Researcher: The target is a bacterial DUF1993 domain-containing protein, and the site spans parts of its helices, strands and loops. The binder is an antibody Fv, numbered sequentially along each chain.

Target: MTSMMYAMAVESFVPGLNSLTSLLDKGAAYARESKLDLVNARLAPDMYTLAQQVQQACNYAKDGTVRLTGRIPAERDAVGTSFAGLKAEIARTIEHLDGVTAAAFEGAEGRDCSIDRSDEGFVITMDGLRFLRAWSLPHFYFHLVTAYDILRHNGVDIGKRDYASWIGDFVRPHN

Starting design: VH: EVQLVESGGGLVKPGGSLKLSCAASGFTISGGTMSWVRQTPEKRLEWVAMIPAFPSFTYYPDSVKGRFTISRDNAKNTLYLQMSSLRSEDTAMYYCARRGWEPSGYYWGQGTLVTVSS VL: DIQMTQSPASQSASLGESVTITCLASQTVKKYLAWYQQKPGKSPQLLIYAASELADGVPSRFSGSGSGTKFSFKISSLQAEDFVSYYCQQLSEAPYTFGGGTKLEIK

The two are predicted to dock like this:
């Protein structure tokens, strides 16, 4: 295990996606009791719905990995936007990430990454380290946090520890 | 509710000037790409100006470059189109439009009519 | 400049039928293509973005496909309110040009 890029990418994405699955389980239970249409809820009219936030978190995790390693996810049929469909999308994303090895990230920190925004009249070019730090991870967490916030805003009983559940792996007794 | 409301259109003689305004509500204009699009009497749509969310540089087609200037005042949440050296072919309904990073952020105003005639 | 050739310019159809509208780009626009609906006296409204993605609230009878230079827009099971005008726009590079439009008329 020798790649810092692998650790910052895959070992950030997978715990975040596991947390998202857990948040959606609590969201689904609450939606059943409350009869709220949570998957279509949004924080503002010009922001994505919960379902779209989940899909974007998955997309940024996959895109980050593709650009840094060249490992392209298998094409799959759409799974829909129900809670079950969203969890299936997360599971497929984790399955892809689990298949990417630390060796696949060799040389990734120096790789030229280009995001084509010619639709806004520019292109964004970064090396792989800056791409992961300044583009991939920030966008992934933006959508992950927004999904958490949509659920919390609508009354789902979740808090910061539900979001950051991966910290539990590092908790140690105080002597 | 997201709204874009254009104003400042009217009748102007060739060679004249007008400044169009677009007041935005329900979102912050600095967070998205703002454009002006016009529709001619023949119903053709033409993009005429853009100011991106990142970094501020303005874009124009050759038909209006040097004559039209797009700008925004973030404090007033307002987009502008300064038009000068107007020609009869500039006669159109002028819409402001927003295209955000997210597709739910695609909005058009109601339009303001500009007529360039002797 | 990228030219967008939209066809047909006019199309007649009956309620419940399906219609297809085509846009051809003079060079690749990848998937950066949008489709708009315009009702008389109103501004255009986004239906499809990124060639094939439905905008929020758009009925599933609307669909888009294509990439590169050839794009199709389809309305299945035409409703009375669908007999209006439609435009494509490439968003690949400035100037962001529109197709010439298609007016859909009830037969």
């Amino acid at each position: 295990m020798t790649s810092m890029m692998y650790a910052m990418a895959v070992e950030s994405f997978v715990p975040g996606l596991n947390s998202l699955t857990s948040l959606l389980d609590k969201g689904a239970a609450y939606a059943r009791e409350s009869k709220l249409d949570l998957v279509n809820a949004r924080l503002a009219p010009d922001m994505y719905t919960l379902a779209q936030q989940v899909q974007q978190a998955c997309n940024y995790a996959k895109d980050g990995t593709v650009r840094l390693t060249g490992r392209i996810p298998a094409e799959r049929d759409a799974v829909g936007t129900s809670f079950a469909g969203l969890k299936a999308e997360i599971a497929r994303t984790i399955e892809h990430l689990d298949g990417v090895t630390a060796a696949a990230f060799e040389g990734a920190e120096g790789r030229d990454c280009s995001i084509d925004r010619s639709d806004e009249g520019f292109v964004i070019t970064m090396d792989g380290l800056r791409f992961l730090r300044a583009w991939s991870l920030p966008h992934f967490y933006f959508h992950l946090v927004t999904a958490y916030d949509i659920l919390r805003h609508n009354g789902v009983d979740i808090g910061k520890r539900d979001y950051a559940s991966w910290i539990g792996d590092f908790v140690r007794p105080h002597n | 509710e997201v709204q874009l409301v254009e104003s400042g259109g009217g009748l102007v003689k060739p060679g004249g000037s007008l400044k169009l305004s677009c007041a935005a509500s329900g979102f912050t204009i600095s967070g998205g790409t703002m454009s002006w699009v016009r529709q001619t009497p023949e119903k053709r749509l033409e993009w005429v100006a853009m100011i991106p969310a990142f970094p501020s540089f303005t874009y124009y087609p050759d038909s209006v470059k040097g004559r039209f200037t797009i700008s925004r005042d973030n404090a007033k949440n307002t987009l502008y189109l300064q038009m000068s050296s107007l020609r009869s072919e500039d006669t159109a309904m002028y819409y402001c439009a927003r295209r955000g990073w997210e597709p739910s952020g695609y909005y058009w105003g109601q339009g303001t009519l500009v007529t360039v005639s002797s | 400049d990228i030219q967008m050739t939209q066809s047909p310019a006019s199309q007649s159809a009956s309620l419940g039928e399906s219609v297809t509208i085509t846009c051809l780009a003079s060079q690749t626009v990848k998937k950066y293509l949008a489709w708009y609906q315009q009702k008389p006296g109103k501004s255009p409204q986004l239906l499809i973005y990124a060639a094939s993605e439905l905008a929020d609230g758009v009925p599933s009878r609307f669909s888009g496909s294509g990439s590169g230079t050839k794009f199709s827009f389809k309305i299945s099971s035409l409703q009375a309110e669908d007999f209006v005008s439609y435009y494509c726009q490439q968003l690949s590079e400035a100037p962001y040009t529109f197709g010439g439009g298609t007016k859909l008329e009830i037969k």

Modeller: All the structures and binding effects here are computed predictions, with no laboratory measurement behind them. The starting design has no reliable pose, so its contacts are unknown.

Researcher: Suppose someone changes heavy-chain Tyr107 to Gly in CDR-H3 and light-chain Leu91 to Gly in CDR-L3. Is that an upgrade?

Modeller: No, a predicted downgrade, so the start remains our baseline, the best design so far. The mutant also lacks a reliable pose, leaving no contacts to explain it.

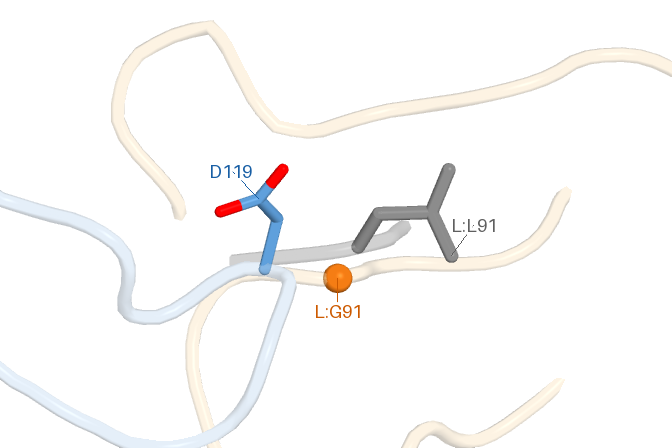
Light-chain Leu91 to Gly with target Asp119; in close-ups, old side chains are gray, new ones orange and target residues blue. These views use one predicted model apiece and draw its polar contacts as dashes; the discussion ignores those that don't recur across predictions.

Researcher: Is light-chain Asp56 to Glu in CDR-L2, with light-chain Leu91 to Val, an upgrade or a downgrade?

Modeller: A predicted downgrade, and the baseline stays. Both changes are conservative, but with placement still uncertain, the cause is unclear.

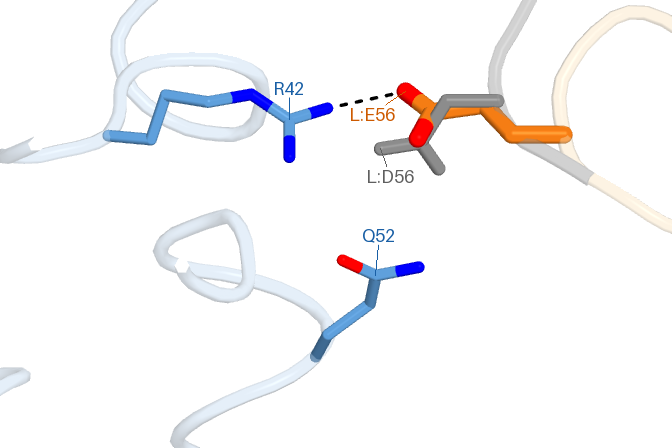
Light-chain Asp56 to Glu, with target Arg42 and Gln52.

Researcher: Does changing heavy-chain Arg98 to Leu and Arg99 to Lys, in CDR-H3, weaken binding?

Modeller: No, it strengthens predicted binding, and this mutant becomes the baseline. A pose emerges in which Lys99 lies against target Asp119 and Glu120, forming a salt bridge with Asp119. Leu98 makes no consistent contact. Lysine may fit this acidic loop better than the bulkier arginine, though either change could be responsible.

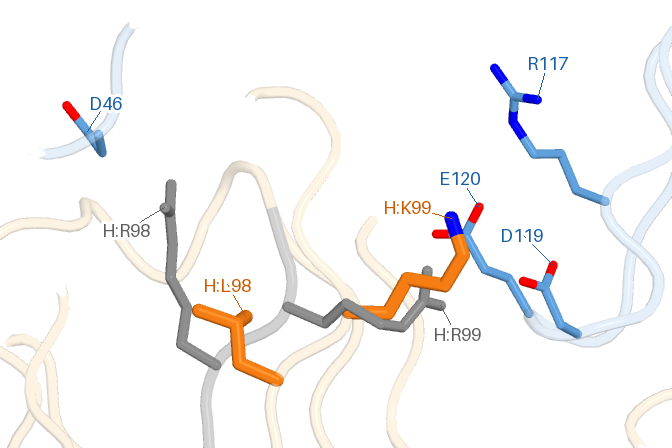
Heavy-chain Arg99 to Lys and Arg98 to Leu, with target Asp46, Arg117, Asp119 and Glu120.

Researcher: Heavy-chain Gly26 in CDR-H1 grazes target Pro45 and Asp46, while light-chain Tyr32 in CDR-L1 touches and hydrogen-bonds to target Asp116. Would changing both to Arg be an upgrade?

Modeller: No, more of a wash in the predictions, so neither is kept. Arg26 rests on target Pro45, and Arg32 makes a salt bridge to target Asp116 and a hydrogen bond to Ser118. However, target Asp119 loses packing from heavy-chain Lys99 and a hydrogen bond from heavy-chain Tyr106, perhaps cancelling the gains.

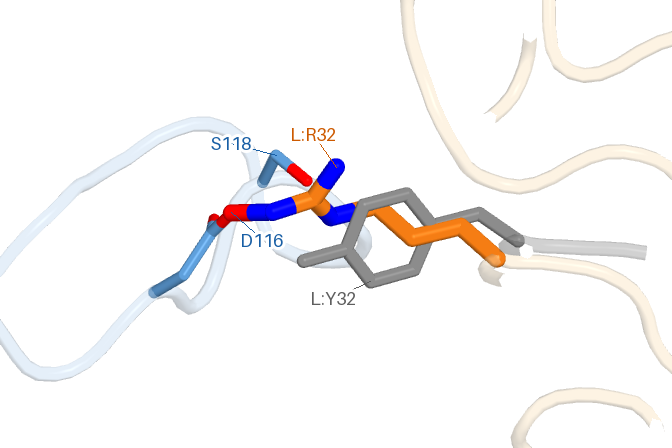
Light-chain Tyr32 to Arg, with target Asp116 and Ser118.

Researcher: Heavy-chain Thr33 and Tyr106 hydrogen-bond to target Glu120 and Asp119, respectively. Is Thr33 to Arg with Tyr106 to Phe an upgrade or a downgrade?

Modeller: A large predicted downgrade, and both are dropped. The mutant has no dependable pose. Arginine may crowd the space threonine fills, and phenylalanine lacks the bonding hydroxyl.

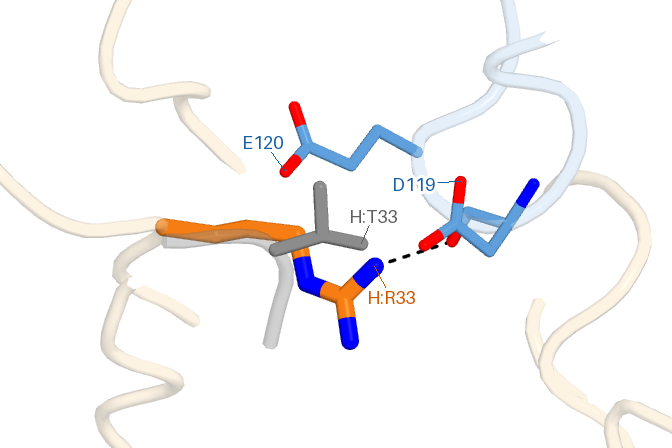
Heavy-chain Thr33 to Arg, with target Asp119 and Glu120.

Researcher: Heavy-chain Phe54 in CDR-H2 rests against target Phe122, and light-chain Asp56 hydrogen-bonds to target Gln52. Does Phe54 to Asp with Asp56 to Glu weaken binding?

Modeller: Yes, predicted binding falls sharply, so the baseline holds. The pose becomes uncertain. Replacing an aromatic contact with a charge is plausibly costly, although Glu56 may contribute.

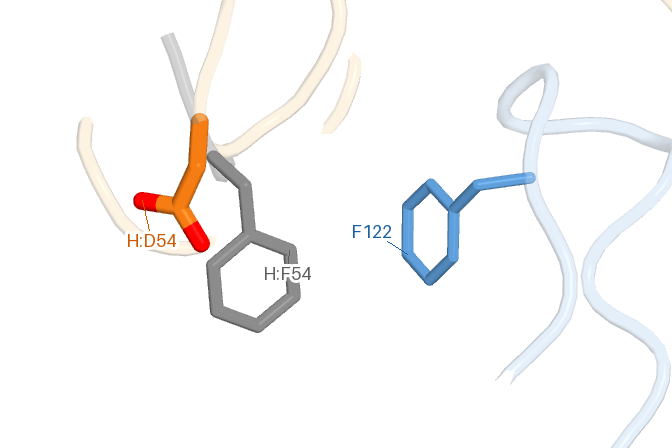
Heavy-chain Phe54 to Asp, overlaid on the earlier design's pose, with target Phe122.

Researcher: Suppose we change heavy-chain Tyr106 to Phe and light-chain Tyr32 to Leu, where the tyrosines bond to target Asp119 and Asp116, respectively. An upgrade?

Modeller: No, a steep predicted downgrade, and neither is kept. No trustworthy pose remains. Neither new side chain can hydrogen-bond, which may leave those aspartates poorly partnered.

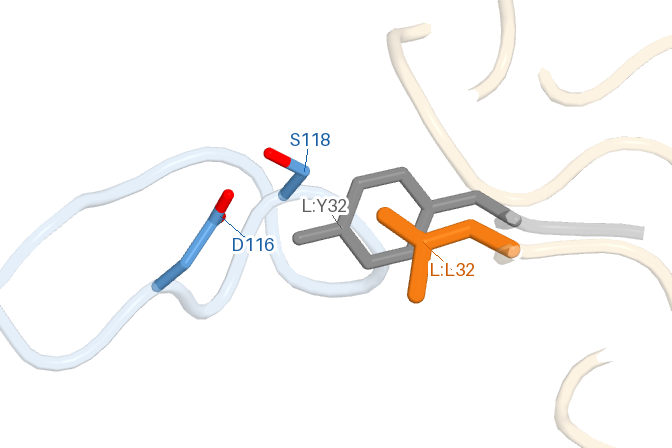
Light-chain Tyr32 to Leu, overlaid on the earlier design's pose, with target Asp116 and Ser118.

Researcher: Heavy-chain Ser104 in CDR-H3 hydrogen-bonds through its backbone to target Tyr48. Is Ser104 to Pro an upgrade or a downgrade?

Modeller: A predicted upgrade, and the new baseline. Pro104 sits against Tyr48, while heavy-chain Glu102 gains hydrogen bonds to target Gln56 and Tyr60 and packs against the latter. Proline restricts the backbone, so it may hold the loop in a shape that presents Glu102 well. Heavy-chain Tyr106 loses its bond to target Asp119, which therefore seems dispensable here.

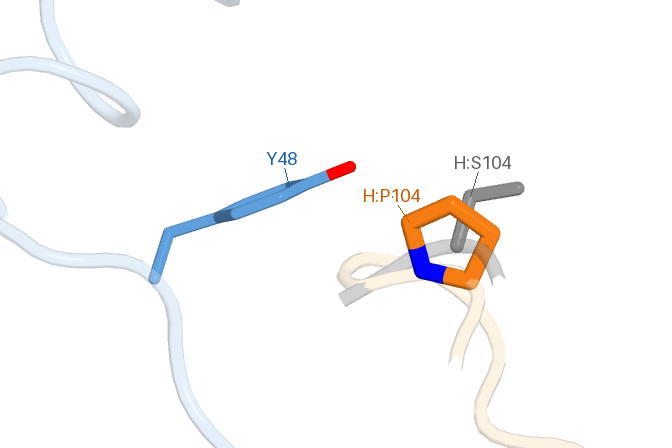
Heavy-chain Ser104 to Pro, with target Tyr48.

Researcher: Heavy-chain Tyr59 in CDR-H2 touches target Gly121 and hydrogen-bonds to its backbone. Does Tyr59 to Thr weaken binding?

Modeller: No, predicted binding looks about the same, and the baseline keeps Tyr59. Threonine has no lasting contact, but heavy-chain Phe57 now meets target Phe122, possibly compensating.

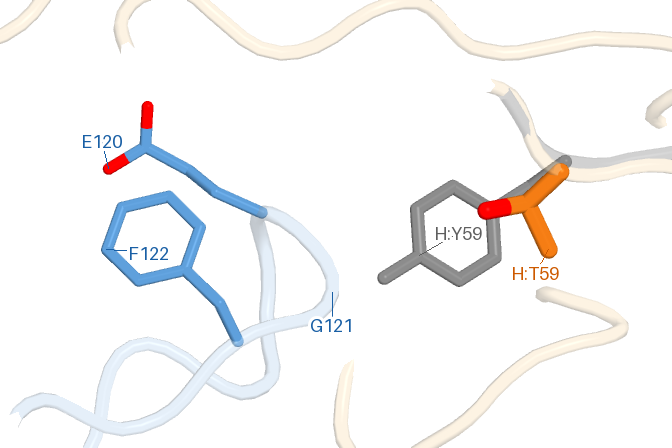
Heavy-chain Tyr59 to Thr, with target Glu120, Gly121 and Phe122.

Researcher: Neither heavy-chain Ala53 in CDR-H2 nor light-chain Ala94 in CDR-L3 consistently touches the target. Would changing both to Pro be an upgrade?

Modeller: Yes, a predicted upgrade, and both join the baseline. Pro53 only brushes target Glu120, Pro94 makes no stable contact, and light-chain Tyr32 gains a hydrogen bond to the backbone of target Asp116. Direct contacts explain little; either proline might help by stiffening its loop.

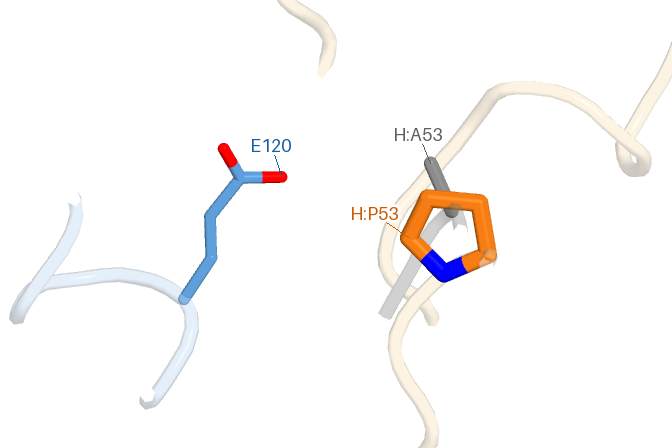
Heavy-chain Ala53 to Pro, with target Glu120.

Researcher: Heavy-chain Phe27 in CDR-H1 lies against target Asp46, while heavy-chain Gly105 has no regular target partner. Is Phe27 to Arg with Gly105 to Ser an upgrade or a downgrade?

Modeller: An upgrade in the predictions, and both carry forward. Arg27 forms a salt bridge with Asp46, while Ser105 finds no partner. A positive charge probably suits that carboxylate better than a nonpolar ring, though the two changes aren't separated. The gain comes despite heavy-chain Lys99 and Pro104 losing their packing against target Asp119 and Tyr48, respectively.

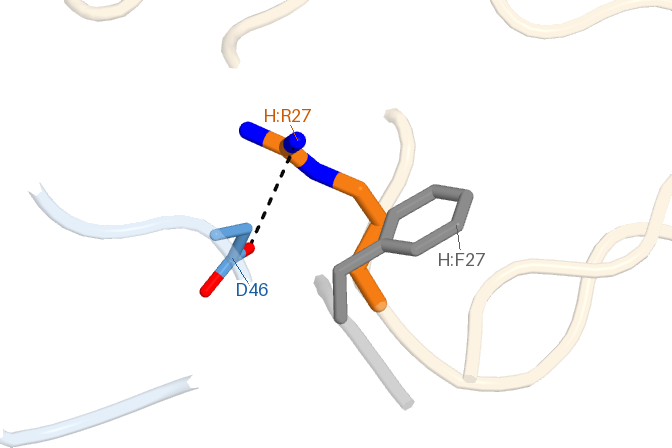
Heavy-chain Phe27 to Arg, with target Asp46.

Researcher: Heavy-chain Glu102 nestles against target Tyr48 and Tyr60 and hydrogen-bonds to Gln56, Tyr60 and His143. Light-chain Tyr96 in CDR-L3 touches target Asp119 and bonds to the backbones of Ser118 and Gly121. Does Glu102 to Met with Tyr96 to Leu weaken binding?

Modeller: Yes, greatly, by prediction, so the baseline stands. The antibody can no longer be placed reliably, probably because nonpolar side chains cannot sustain either set of hydrogen bonds.

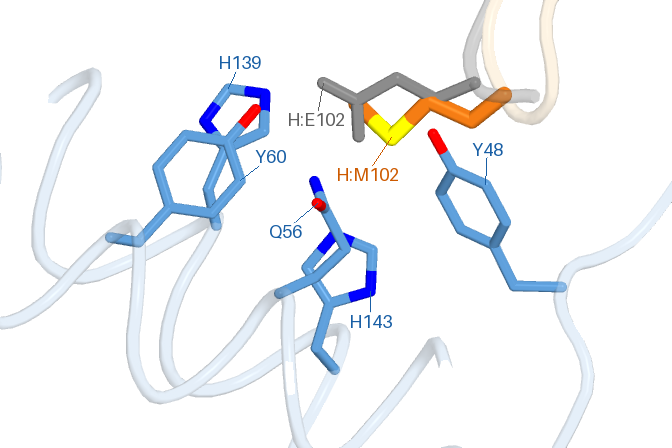
Heavy-chain Glu102 to Met, with target Tyr48, Gln56, Tyr60, His139 and His143.

Researcher: Light-chain Asp56 now forms a salt bridge with target Arg42, and light-chain Ser92 grazes target Ser118. Suppose we change Asp56 to Ser and Ser92 to Arg. An upgrade?

Modeller: No, a predicted wash, and the baseline is unchanged. Ser56 gives up the salt bridge while Arg92 hydrogen-bonds to Ser118, possibly an even trade.

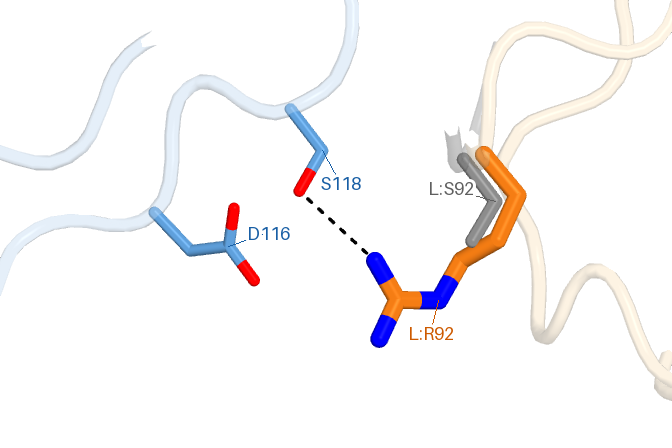
Light-chain Ser92 to Arg, with target Asp116 and Ser118.

Researcher: Light-chain Tyr32 bonds to target Asp116, and light-chain Tyr96 holds the target loop around Asp119. Is Tyr32 to Ala with Tyr96 to Arg an upgrade or a downgrade?

Modeller: A predicted downgrade, so both tyrosines stay. Ala32 loses contact, and Arg96 bonds to the backbone of Asp119. Light-chain Leu91 lets go of Asp119, and heavy-chain Lys99 stops packing against target Glu120, suggesting a looser fit around that loop.

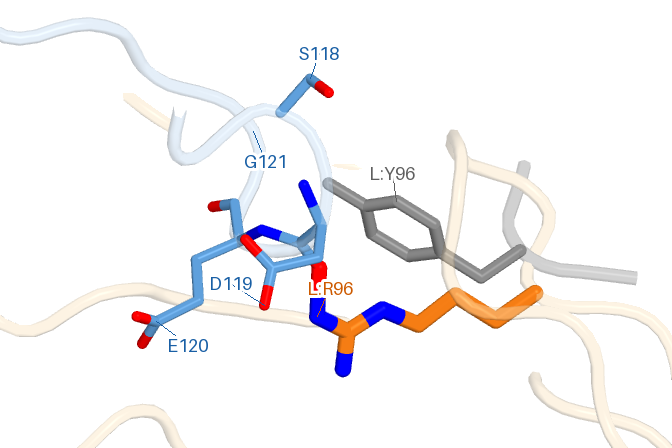
Light-chain Tyr96 to Arg, with target Ser118 through Gly121.

Researcher: Heavy-chain Glu102 bonds to target Gln56, Tyr60 and His143, while light-chain Leu91 touches target Asp119 and shares a backbone hydrogen bond with it. Does Glu102 to Leu with Leu91 to Arg weaken binding?

Modeller: Yes, the predicted loss is large, and neither is kept. Leu102 retains only the contact with target Tyr48, and heavy-chain Trp101 trades target His139 for Arg117. Arg91 keeps its Asp119 contacts and adds a hydrogen bond, and heavy-chain Lys99 gains a salt bridge to target Glu120. Losing the glutamate's polar network likely outweighs these gains, though Arg91 may share the blame.

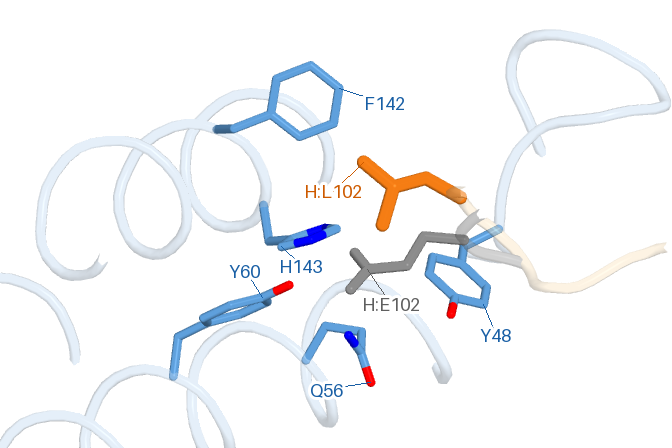
Heavy-chain Glu102 to Leu, with target Tyr48, Gln56, Tyr60, Phe142 and His143.

Researcher: Heavy-chain Arg27 pairs with target Asp46, and light-chain Tyr96 contacts target Ser118, Asp119 and Gly121. Would Arg27 to Lys with Tyr96 to Phe be an upgrade?

Modeller: No, more of a wash as modelled, so the baseline stays. Lys27 preserves the salt bridge. Phe96 still rests on Asp119 without the hydrogen bonds, suggesting the ring matters more than its hydroxyl.

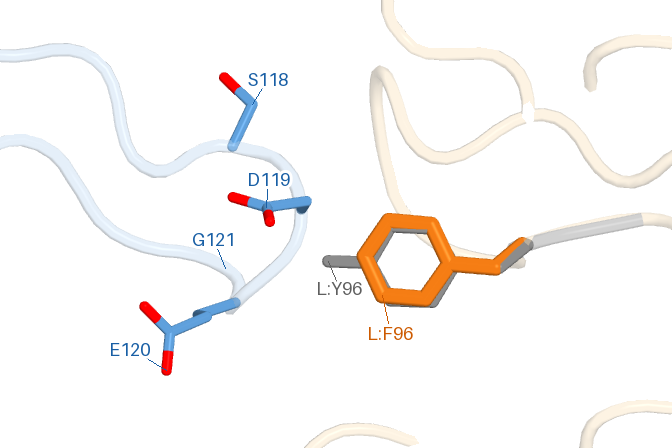
Light-chain Tyr96 to Phe, with target Ser118 through Gly121.

Researcher: Which design is best overall?

Modeller: The one carrying heavy-chain Arg27, Pro53, Leu98, Lys99, Pro104 and Ser105, plus light-chain Pro94. It is predicted to be far better than the start, with moderate confidence in its interface.

Final design: VH: EVQLVESGGGLVKPGGSLKLSCAASGRTISGGTMSWVRQTPEKRLEWVAMIPPFPSFTYYPDSVKGRFTISRDNAKNTLYLQMSSLRSEDTAMYYCALKGWEPPSYYWGQGTLVTVSS VL: DIQMTQSPASQSASLGESVTITCLASQTVKKYLAWYQQKPGKSPQLLIYAASELADGVPSRFSGSGSGTKFSFKISSLQAEDFVSYYCQQLSEPPYTFGGGTKLEIK

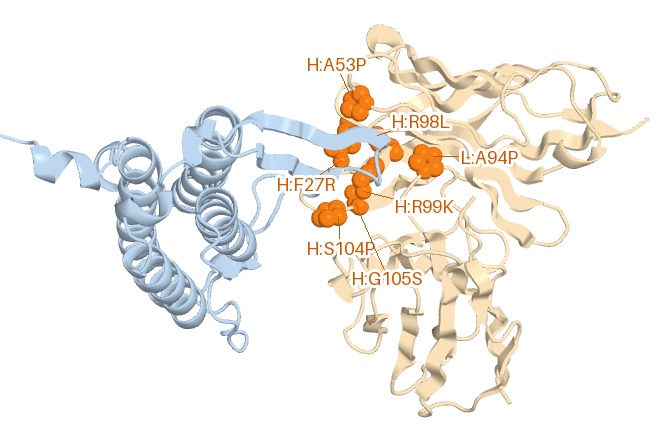
The final complex, with the target pale blue, the binder pale orange and side chains that differ from the start as orange spheres.

Researcher: What does this target want from a binder?

Modeller: The predictions favor positive charges facing its aspartates: Arg or Lys at heavy-chain 27 for target Asp46, and heavy-chain Lys99 for target Asp119. They favor heavy-chain Glu102 bonding to target Gln56, Tyr60 and His143, apparently helped by heavy-chain Pro104. Heavy-chain Thr33 and light-chain Tyr32 supply hydrogen bonds to target Glu120 and Asp116. Aromatic rings provide packing: heavy-chain Phe54 against target Phe122, heavy-chain Trp101 against target Trp135 and His139, and Tyr or Phe at light-chain 96 against target Asp119.

The warnings come from paired changes, so they are tentative. The predictions disfavor nonpolar replacements at heavy-chain 102 or light-chain 32, a bulky charge at heavy-chain 33, and losing the ring at heavy-chain 54 or light-chain 96.